Tuning a Minibinder Against an ECF Sigma Factor

A tryptophan with a phenylalanine beside it marks a helix in our target, an ECF-subfamily RNA polymerase sigma-70 factor from Oscillospiraceae. Our binder has 63 residues and three helices. All structures and outcomes here are computational predictions, not measurements, and only experiments could confirm them.

Target: MTDSELTELIARRDSSALSELKAKYGAYCLTTAMNILRSKDDAEECLDDAFLALWQSIPPAKPEDLKMYLAALTRSAAISRWRKLHAKKRGSGHIELLLEELSDAAASDSTIEKLESSLALREAFNAFLGSLPEEQRRIFLRRYWFMHTVAEIAQALGMTESKVKVTLHRARKKLKKMLEREGLL

Starting binder: SIAEFIKFVEEEMKGYSKKTRKEYKKIKKDYEKEIENSKSKEEINEADEKAYDELMELMMLPK

Predicted starting complex, target first:
């Protein structure tokens, strides 16, 4: 079935277009989604989202290249799903690194979730950030928000690795004391 | 996390045009500046959301 025939079926609201789209473009879209999501189950759900988005966009959309248009919709759906899947883990990467450097033990998933959801933790963290001089705050945020190495921070800010290490150590020590005072550690 | 998303986007940029890669670098630089100037979790969250949206739109461009 040609792409023009497919778009005409969609414009007429003929749901047989969905099975024809899957037959013609299912494997292509699945590969596109797999490159982003790395999970077949998530990628297959992403296909359904992409085909629905195509169905809802026509009319009024009149894509000259249906394959490229569908690829764009598939990428958009996959990125949106990636964002949803990682929303529960929002901040977990930088929080996990921070917790590991505050203590000798790896943080548990429940500890991370508790720390991120706590109003008391948020207020303590804001007080901590406000207490840091700008240079120290920039170093801290590069380490734990950008996940930069000490070497990358030193190069980016034009300072020695030794100064970066000392600054991070002092910042972590201050944060640890504030968290202990609030009963969060 | 946004850092993991940015690492993902950076790998994907290898397949995009030179114009799109230049815009990616600008978005990343602006995001890093916004984070470095942030003084609260709320300001950080706003910068994170802005970067997500801008990078999402960039990823939708043709390769």
């Amino acid at each position: 079935m040609t792409d023009s025939e497919l778009t005409e079926l969609i414009a007429r609201r003929d749901s047989s277009a969905l099975s024809e789209l899957k037959a013609k473009y299912g494997a292509y879209c699945l590969t596109t989604a797999m490159n982003i999501l790395r999970s077949k189950d998530d990628a297959e759900e992403c296909l359904d989202d992409a085909f629905l988005a195509l169905w809802q966009s026509i009319p009024p959309a009149k894509p000259e290249d249906l394959k490229m248009y569908l690829a764009a919709l598939t990428r958009s759906a996959a990125i949106s799903r990636w964002r949803k899947l990682h929303a529960k883990k929002r901040g977990s990467g930088h929080i996990e690194l921070l917790l590991e450097e505050l203590s000798d033990a790896a943080a548990s998933d429940s500890t991370i979730e508790k720390l991120e959801s706590s109003l008391a933790l948020r207020e303590a963290f804001n007080a901590f950030l406000g207490s840091l001089p700008e240079e120290q705050r920039r170093i801290f945020l590069r380490r734990y928000w950008f996940m930069h190495t000490v070497a990358e921070i030193a190069q980016a800010l034009g300072m020695t690795e030794s100064k970066v290490k000392v600054t991070l150590h002092r910042a972590r020590k201050k944060l640890k004391k504030m968290l202990e005072r609030e009963g969060l550690l | 996390s946004i850092a993991e998303f940015i690492k993902f986007v950076e790998e994907e940029m290898k397949g995009y045009s030179k114009k799109t890669r230049k815009e990616y670098k600008k978005i990343k630089k602006d995001y890093e500046k916004e984070i470095e100037n942030s003084k609260s979790k709320e300001e950080i969250n706003e910068a994170d959301e802005k970067a997500y949206d801008e990078l999402m739109e960039l990823m939708m461009l043709p390769k």

Substitutions are always in the binder. Each mutant is compared with the parent sequence, the best design so far.

What does Ser1Leu/Ile44Leu do, at the N-terminus and in helix 3? The starting binder has no reliable pose, so neither original residue has known partners. Result: the calculation disfavors the mutant. It too lacks a dependable pose, leaving no contacts to interpret.

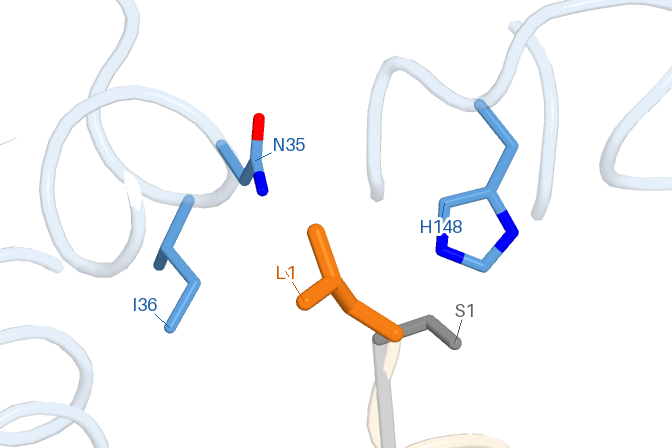
Ser1Leu in superposed models near target Asn35, Ile36 and His148, with the old side chain gray, the new one orange and target residues blue. Throughout, dashed lines are the polar contacts of just the one model drawn; some don't hold up in repeat predictions, and the text doesn't count them.

What about Ile44Val/Tyr52Gln, which shrinks two helix 3 residues with no assigned partners? Result: binding is predicted to weaken. The pose stays uncertain, and so does the cause.

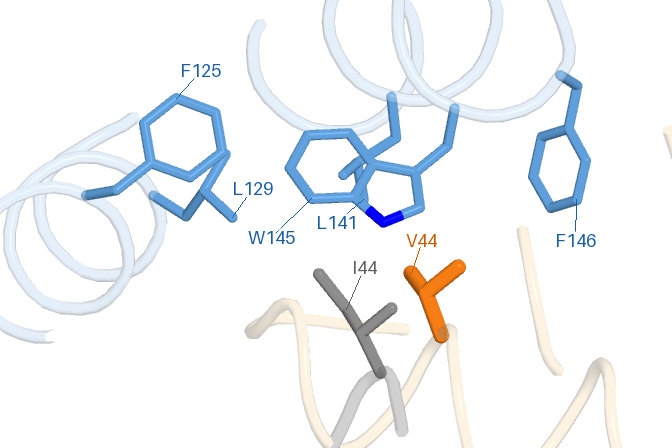
Ile44Val near target Phe125, Leu141 and Trp145.

How does Glu32His/Asp48Lys fare, replacing acids in helices 2 and 3 whose contacts are also unknown? Result: it is disfavored by the calculation, again without a trustworthy pose. We keep the starting sequence.

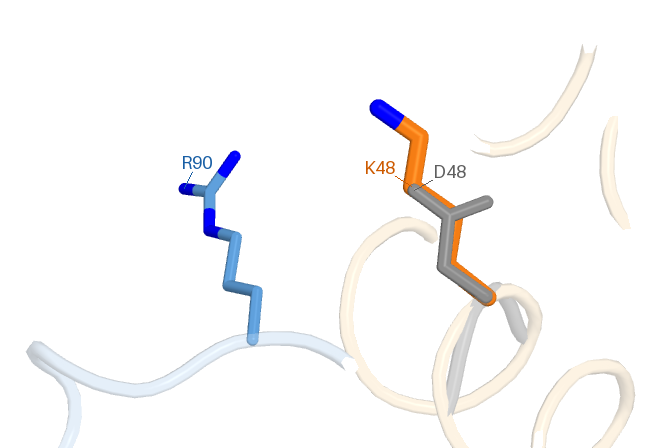
Asp48Lys in superposed models near target Arg90.

What happens with Ala3Val/Ile44Leu, in helices 1 and 3, where the original residues have no known contacts? Result: the modelled interaction gets stronger, and this becomes the parent sequence. A pose emerges, with Val3 against target Phe146 and Leu44 against target Leu141 and Trp145. Hydrophobic burial probably helps, although Leu44 brought no gain when paired with Leu1.

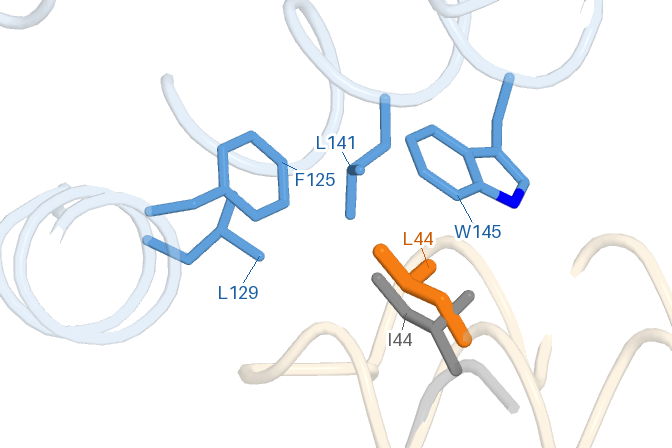
Ile44Leu near target Phe125, Leu141 and Trp145.

What follows from Ser1Gln/Asp48Leu? Ser1 grazes target His86 and Gly93, and Asp48 only brushes target Trp145. Result: predicted binding weakens sharply, and the pose becomes unreliable. Such light contacts do not explain so large a loss.

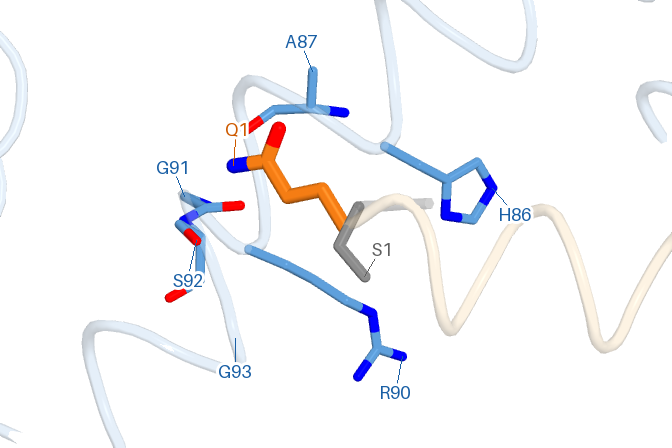
Ser1Gln superposed on the parent pose near target His86, Arg90 and Gly93.

How about Lys41Tyr/Lys63Gln? Lys41, in helix 3, forms a salt bridge with target Glu116, packs against target Arg122, Phe125 and Trp145, and makes a backbone hydrogen bond with target Asn126. The terminal Lys63 lies near the like charge of target Arg75. Result: the pair is predicted to stabilize the complex and is carried forward. Tyr41 keeps all but the salt bridge, Gln63 skims Arg75, and binder Glu12 now pairs with that arginine. A ring among aromatic neighbors, relief of repulsion, or both may be responsible.

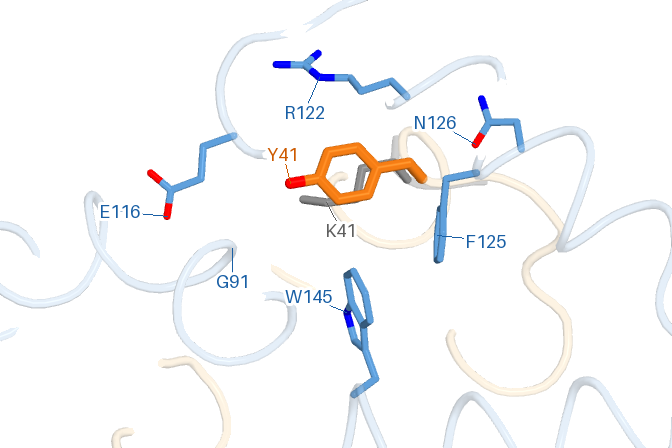
Lys41Tyr near target Glu116, Arg122, Phe125 and Trp145.

What does Val3Ile/Ile35Met change? Val3 touches target Phe146, while Ile35, in helix 2, rests on target Trp145 and Phe146. Result: the modelled interaction gets weaker. Both keep their partners, and Ile3 adds target Met147. Flexible methionine may fit less snugly, but the contacts do not settle it.

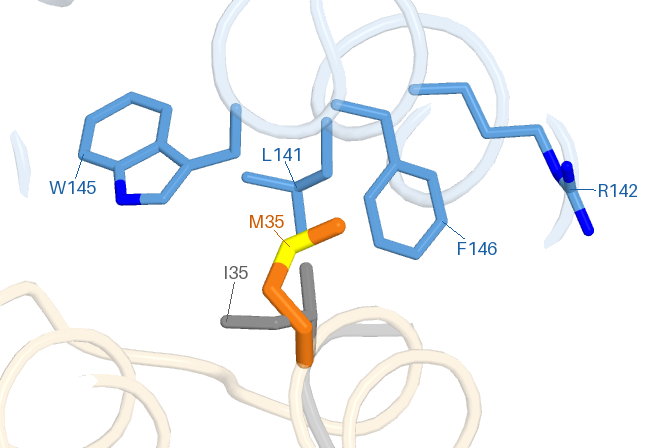
Ile35Met near target Leu141, Trp145 and Phe146.

And Glu32Gln/Ile35Leu? Both original residues lie against target Phe146, and Ile35 also meets target Trp145. Result: the calculation disfavors it. The replacements hold those contacts, but binder Val3 and Tyr31 lose Phe146, suggesting looser packing around that ring.

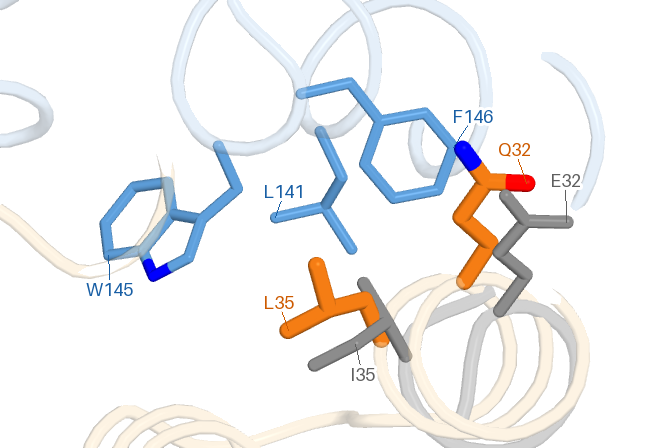
Glu32Gln/Ile35Leu near target Leu141, Trp145 and Phe146.

What comes of Ser1Trp/Glu49Tyr? Ser1 lightly touches target His86, Arg90 and Met147, and Glu49, in helix 3, forms salt bridges with target Arg83 and Arg90. Result: the mutant is predicted to destabilize the complex. Trp1 lies against target Lys89 and Arg90, Tyr49 packs and hydrogen-bonds with Arg90, and binder Asp48 bonds to target His94. These gains may not repay the lost charge pairing.

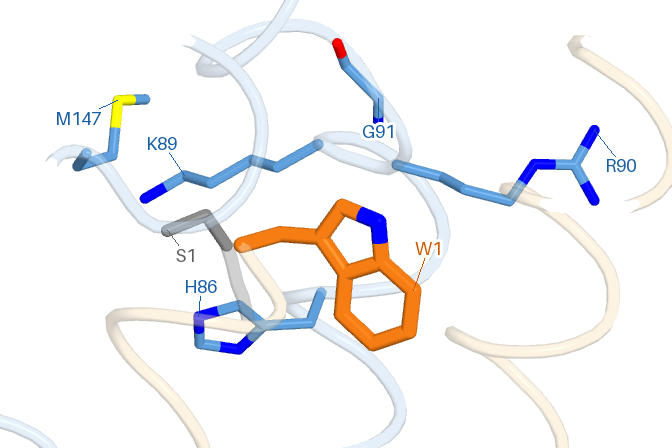
Ser1Trp near target His86, Lys89 and Arg90.

What if only the branching changes, as in Ile35Leu/Leu44Ile? Ile35 contacts target Trp145 and Phe146, and Leu44 contacts target Leu141 and Trp145. Result: predicted binding weakens. The partners are unchanged, and binder Glu36 even gains a salt bridge with target Arg138. Side-chain shape may matter here, though neither substitution is isolated.

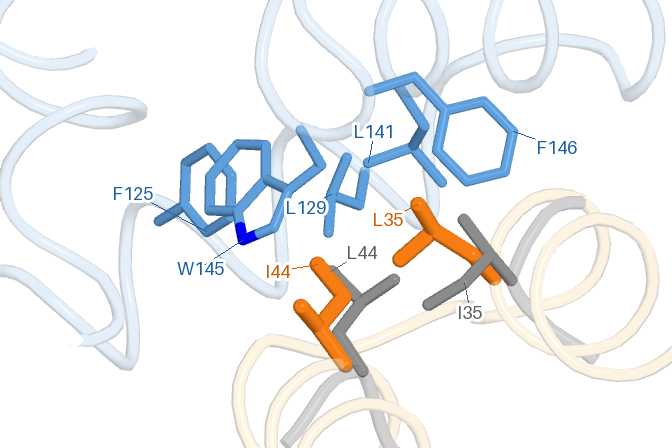
Ile35Leu/Leu44Ile near target Leu141, Trp145 and Phe146.

How does Tyr41Phe/Glu42Phe compare? Tyr41 sits against target Arg122, Phe125 and Trp145, and both it and Glu42 hydrogen-bond with target Asn126. Result: the modelled interaction gets weaker. Phe41 preserves the packing and the backbone bond, but Phe42 finds no lasting partner. Trading a polar contact for an unused greasy ring is a plausible cost.

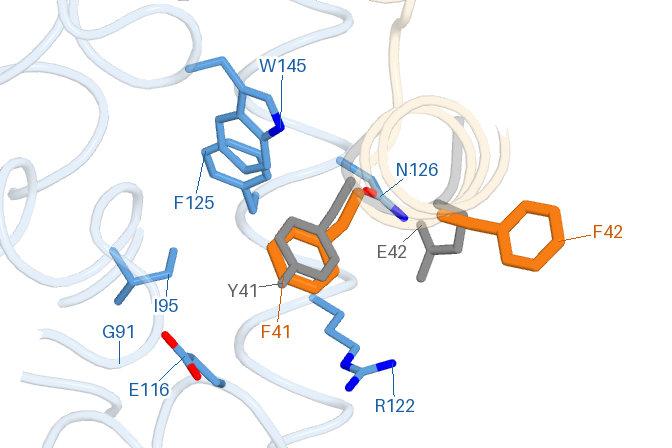
Tyr41Phe/Glu42Phe near target Arg122, Phe125, Asn126 and Trp145.

What is the effect of Phe8Trp/Leu44Gly? Phe8, in helix 1, leans on target Ile36, and Leu44 on target Leu141 and Trp145. Result: it is predicted to destabilize the complex. Trp8 adds target Trp82, but Gly44 hardly reaches Trp145, which binder Asp48 now packs against. Glycine probably leaves a gap and loosens the helix.

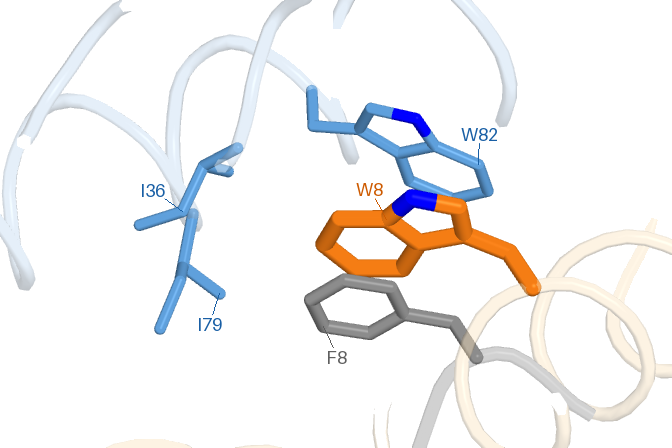
Phe8Trp near target Ile36, Ile79 and Trp82.

What about Ser38Lys/Glu49Leu? Ser38, in the loop before helix 3, makes a backbone hydrogen bond with target Arg137, and Glu49 pairs with target Arg83 and Arg90. Result: the calculation strongly disfavors the mutant, and no dependable pose remains. Adding a positive charge and removing a negative one, both beside arginines, may be to blame.

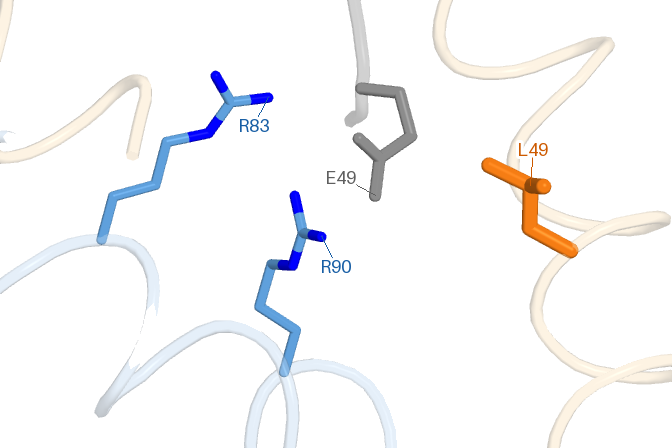
Glu49Leu superposed on the parent pose near target Arg83 and Arg90.

What does Phe8Ile/Ser40Thr do? Phe8 touches target Ile36, while Ser40, in the same loop as Ser38, grazes target Asn126 and Leu129. Result: it is predicted to strengthen binding and becomes the parent sequence. Ile8 meets target Ile36 and Trp82, and Thr40 settles against Asn126. Binder Glu12, Tyr16 and Ile35 gain packing on target Ile36, Arg75 and Leu141, respectively. The whole binder may sit closer, though we cannot credit either substitution alone.

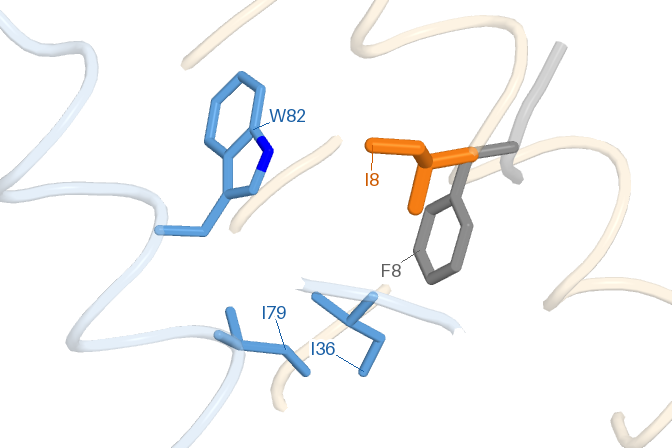
Phe8Ile near target Ile36, Ile79 and Trp82.

And Ser1Thr/Ile35Ala? Ser1 skims target Trp82, Lys89, Arg90 and Gly93, and Ile35 now touches target Leu141, Trp145 and Phe146. Result: the modelled interaction gets weaker. Thr1 rests on Gly93, but Ala35 retains only Phe146, and contacts shift elsewhere. Alanine is probably too small for this hydrophobic patch.

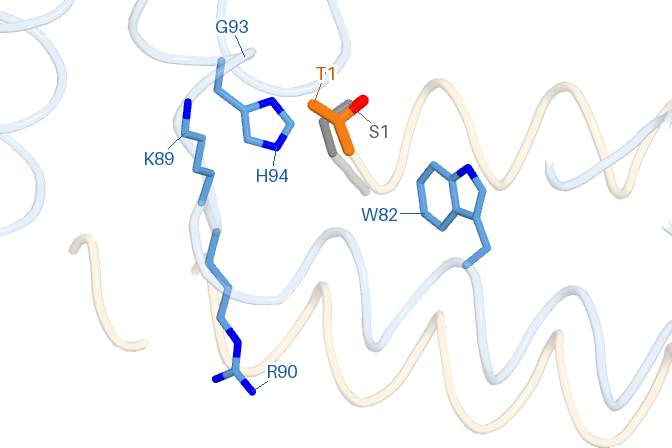
Ser1Thr near target Trp82, Arg90 and Gly93.

What happens with Tyr52Phe/Glu57Ala, both in helix 3? Tyr52 lies against target Trp82 and Arg90, and Glu57 has no steady partner. Result: predicted binding is essentially unchanged, so the parent sequence stays. Phe52 keeps Trp82 and swaps Arg90 for target Arg83, Ala57 stays unengaged, and binder Glu12 and Tyr16 lose target Arg75. The hydroxyl and the acid seem dispensable, unless their effects cancel.

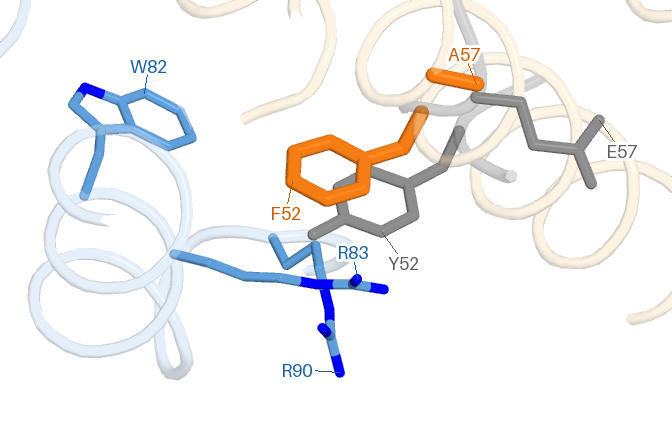
Tyr52Phe/Glu57Ala near target Trp82, Arg83 and Arg90.

How does Glu32Asp/Lys39Arg fare, with both charges conserved? Glu32 touches target Phe146, and the loop residue Lys39 packs against target Arg137 despite their like charges. Result: the calculation favors the mutant, and it is carried forward. Both keep their partners, while binder Ile35 loses target Leu141 and binder Glu36 loses its packing on target Arg138. Arginines can stack, but the contacts do not explain the gain.

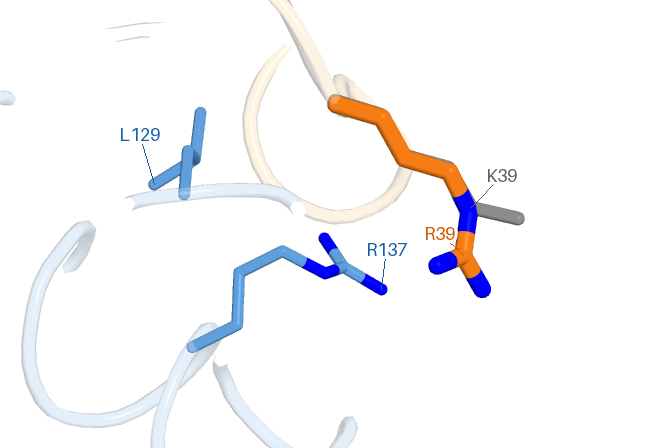
Lys39Arg near target Leu129 and Arg137.

What follows from Glu36Asp/Met60Phe? Binder Glu36, in helix 2, has a backbone hydrogen bond with target Arg137, a salt bridge with target Arg142 and packing on target Phe146. Met60, late in helix 3, touches target Ile79. Result: binding is predicted to weaken. Asp36 keeps only the salt bridge. Phe60 adds target Ser76, but binder Met59 and Gln63 lose target Arg75. The acid may be too short, or the ring may displace the tail.

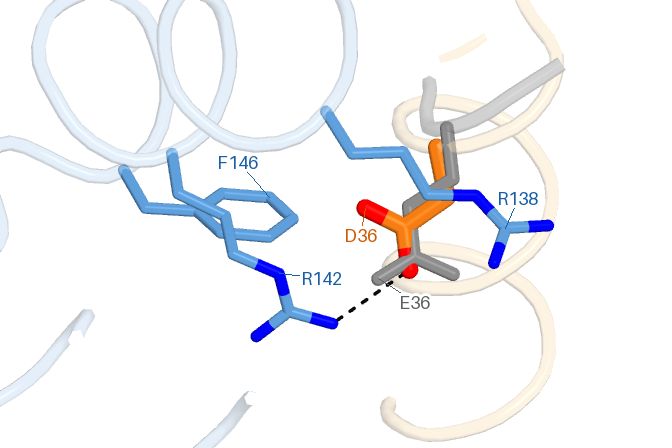
Glu36Asp near target Arg138, Arg142 and Phe146.

The best design therefore carries Ala3Val, Phe8Ile, Glu32Asp, Lys39Arg, Ser40Thr, Lys41Tyr, Ile44Leu and Lys63Gln. The calculation favors it by far over the start and gives it a confident interface.

Final binder: SIVEFIKIVEEEMKGYSKKTRKEYKKIKKDYDKEIENSRTYEELNEADEKAYDELMELMMLPQ

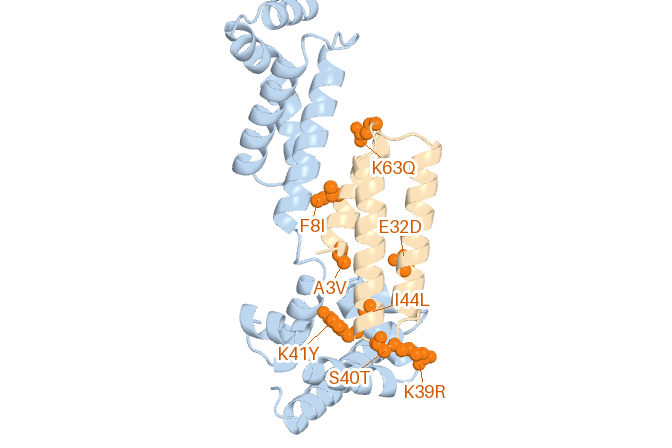
The final complex, with the target pale blue, the binder pale orange and side chains that differ from the start as orange spheres.

So what does this target want? The predictions favor close hydrophobic packing around its Trp145 and Phe146, supplied by binder Val3, Tyr31, Ile35 and Leu44, with Tyr41 extending to target Phe125. A second patch, at target Ile36, Ile79 and Trp82, takes binder Ile8, rings at positions 5 and 52, and methionines at 56, 59 and 60.

Around these patches, the predictions favor acids facing arginines: binder Glu12, Glu36 and Glu49 pair with target Arg75, Arg142 and Arg90, respectively. They also favor polar residues at binder 40 and 42 beside target Asn126, binder Asp48 bonding to target His94 and Trp145, and a neutral side chain at binder 63.

Since substitutions came in pairs, the cautions are inferences. The predictions argue against shrinking or reshaping binder Ile35 and Leu44, shortening Glu36, removing the acids at 42, 48 and 49, and placing lysine at 38.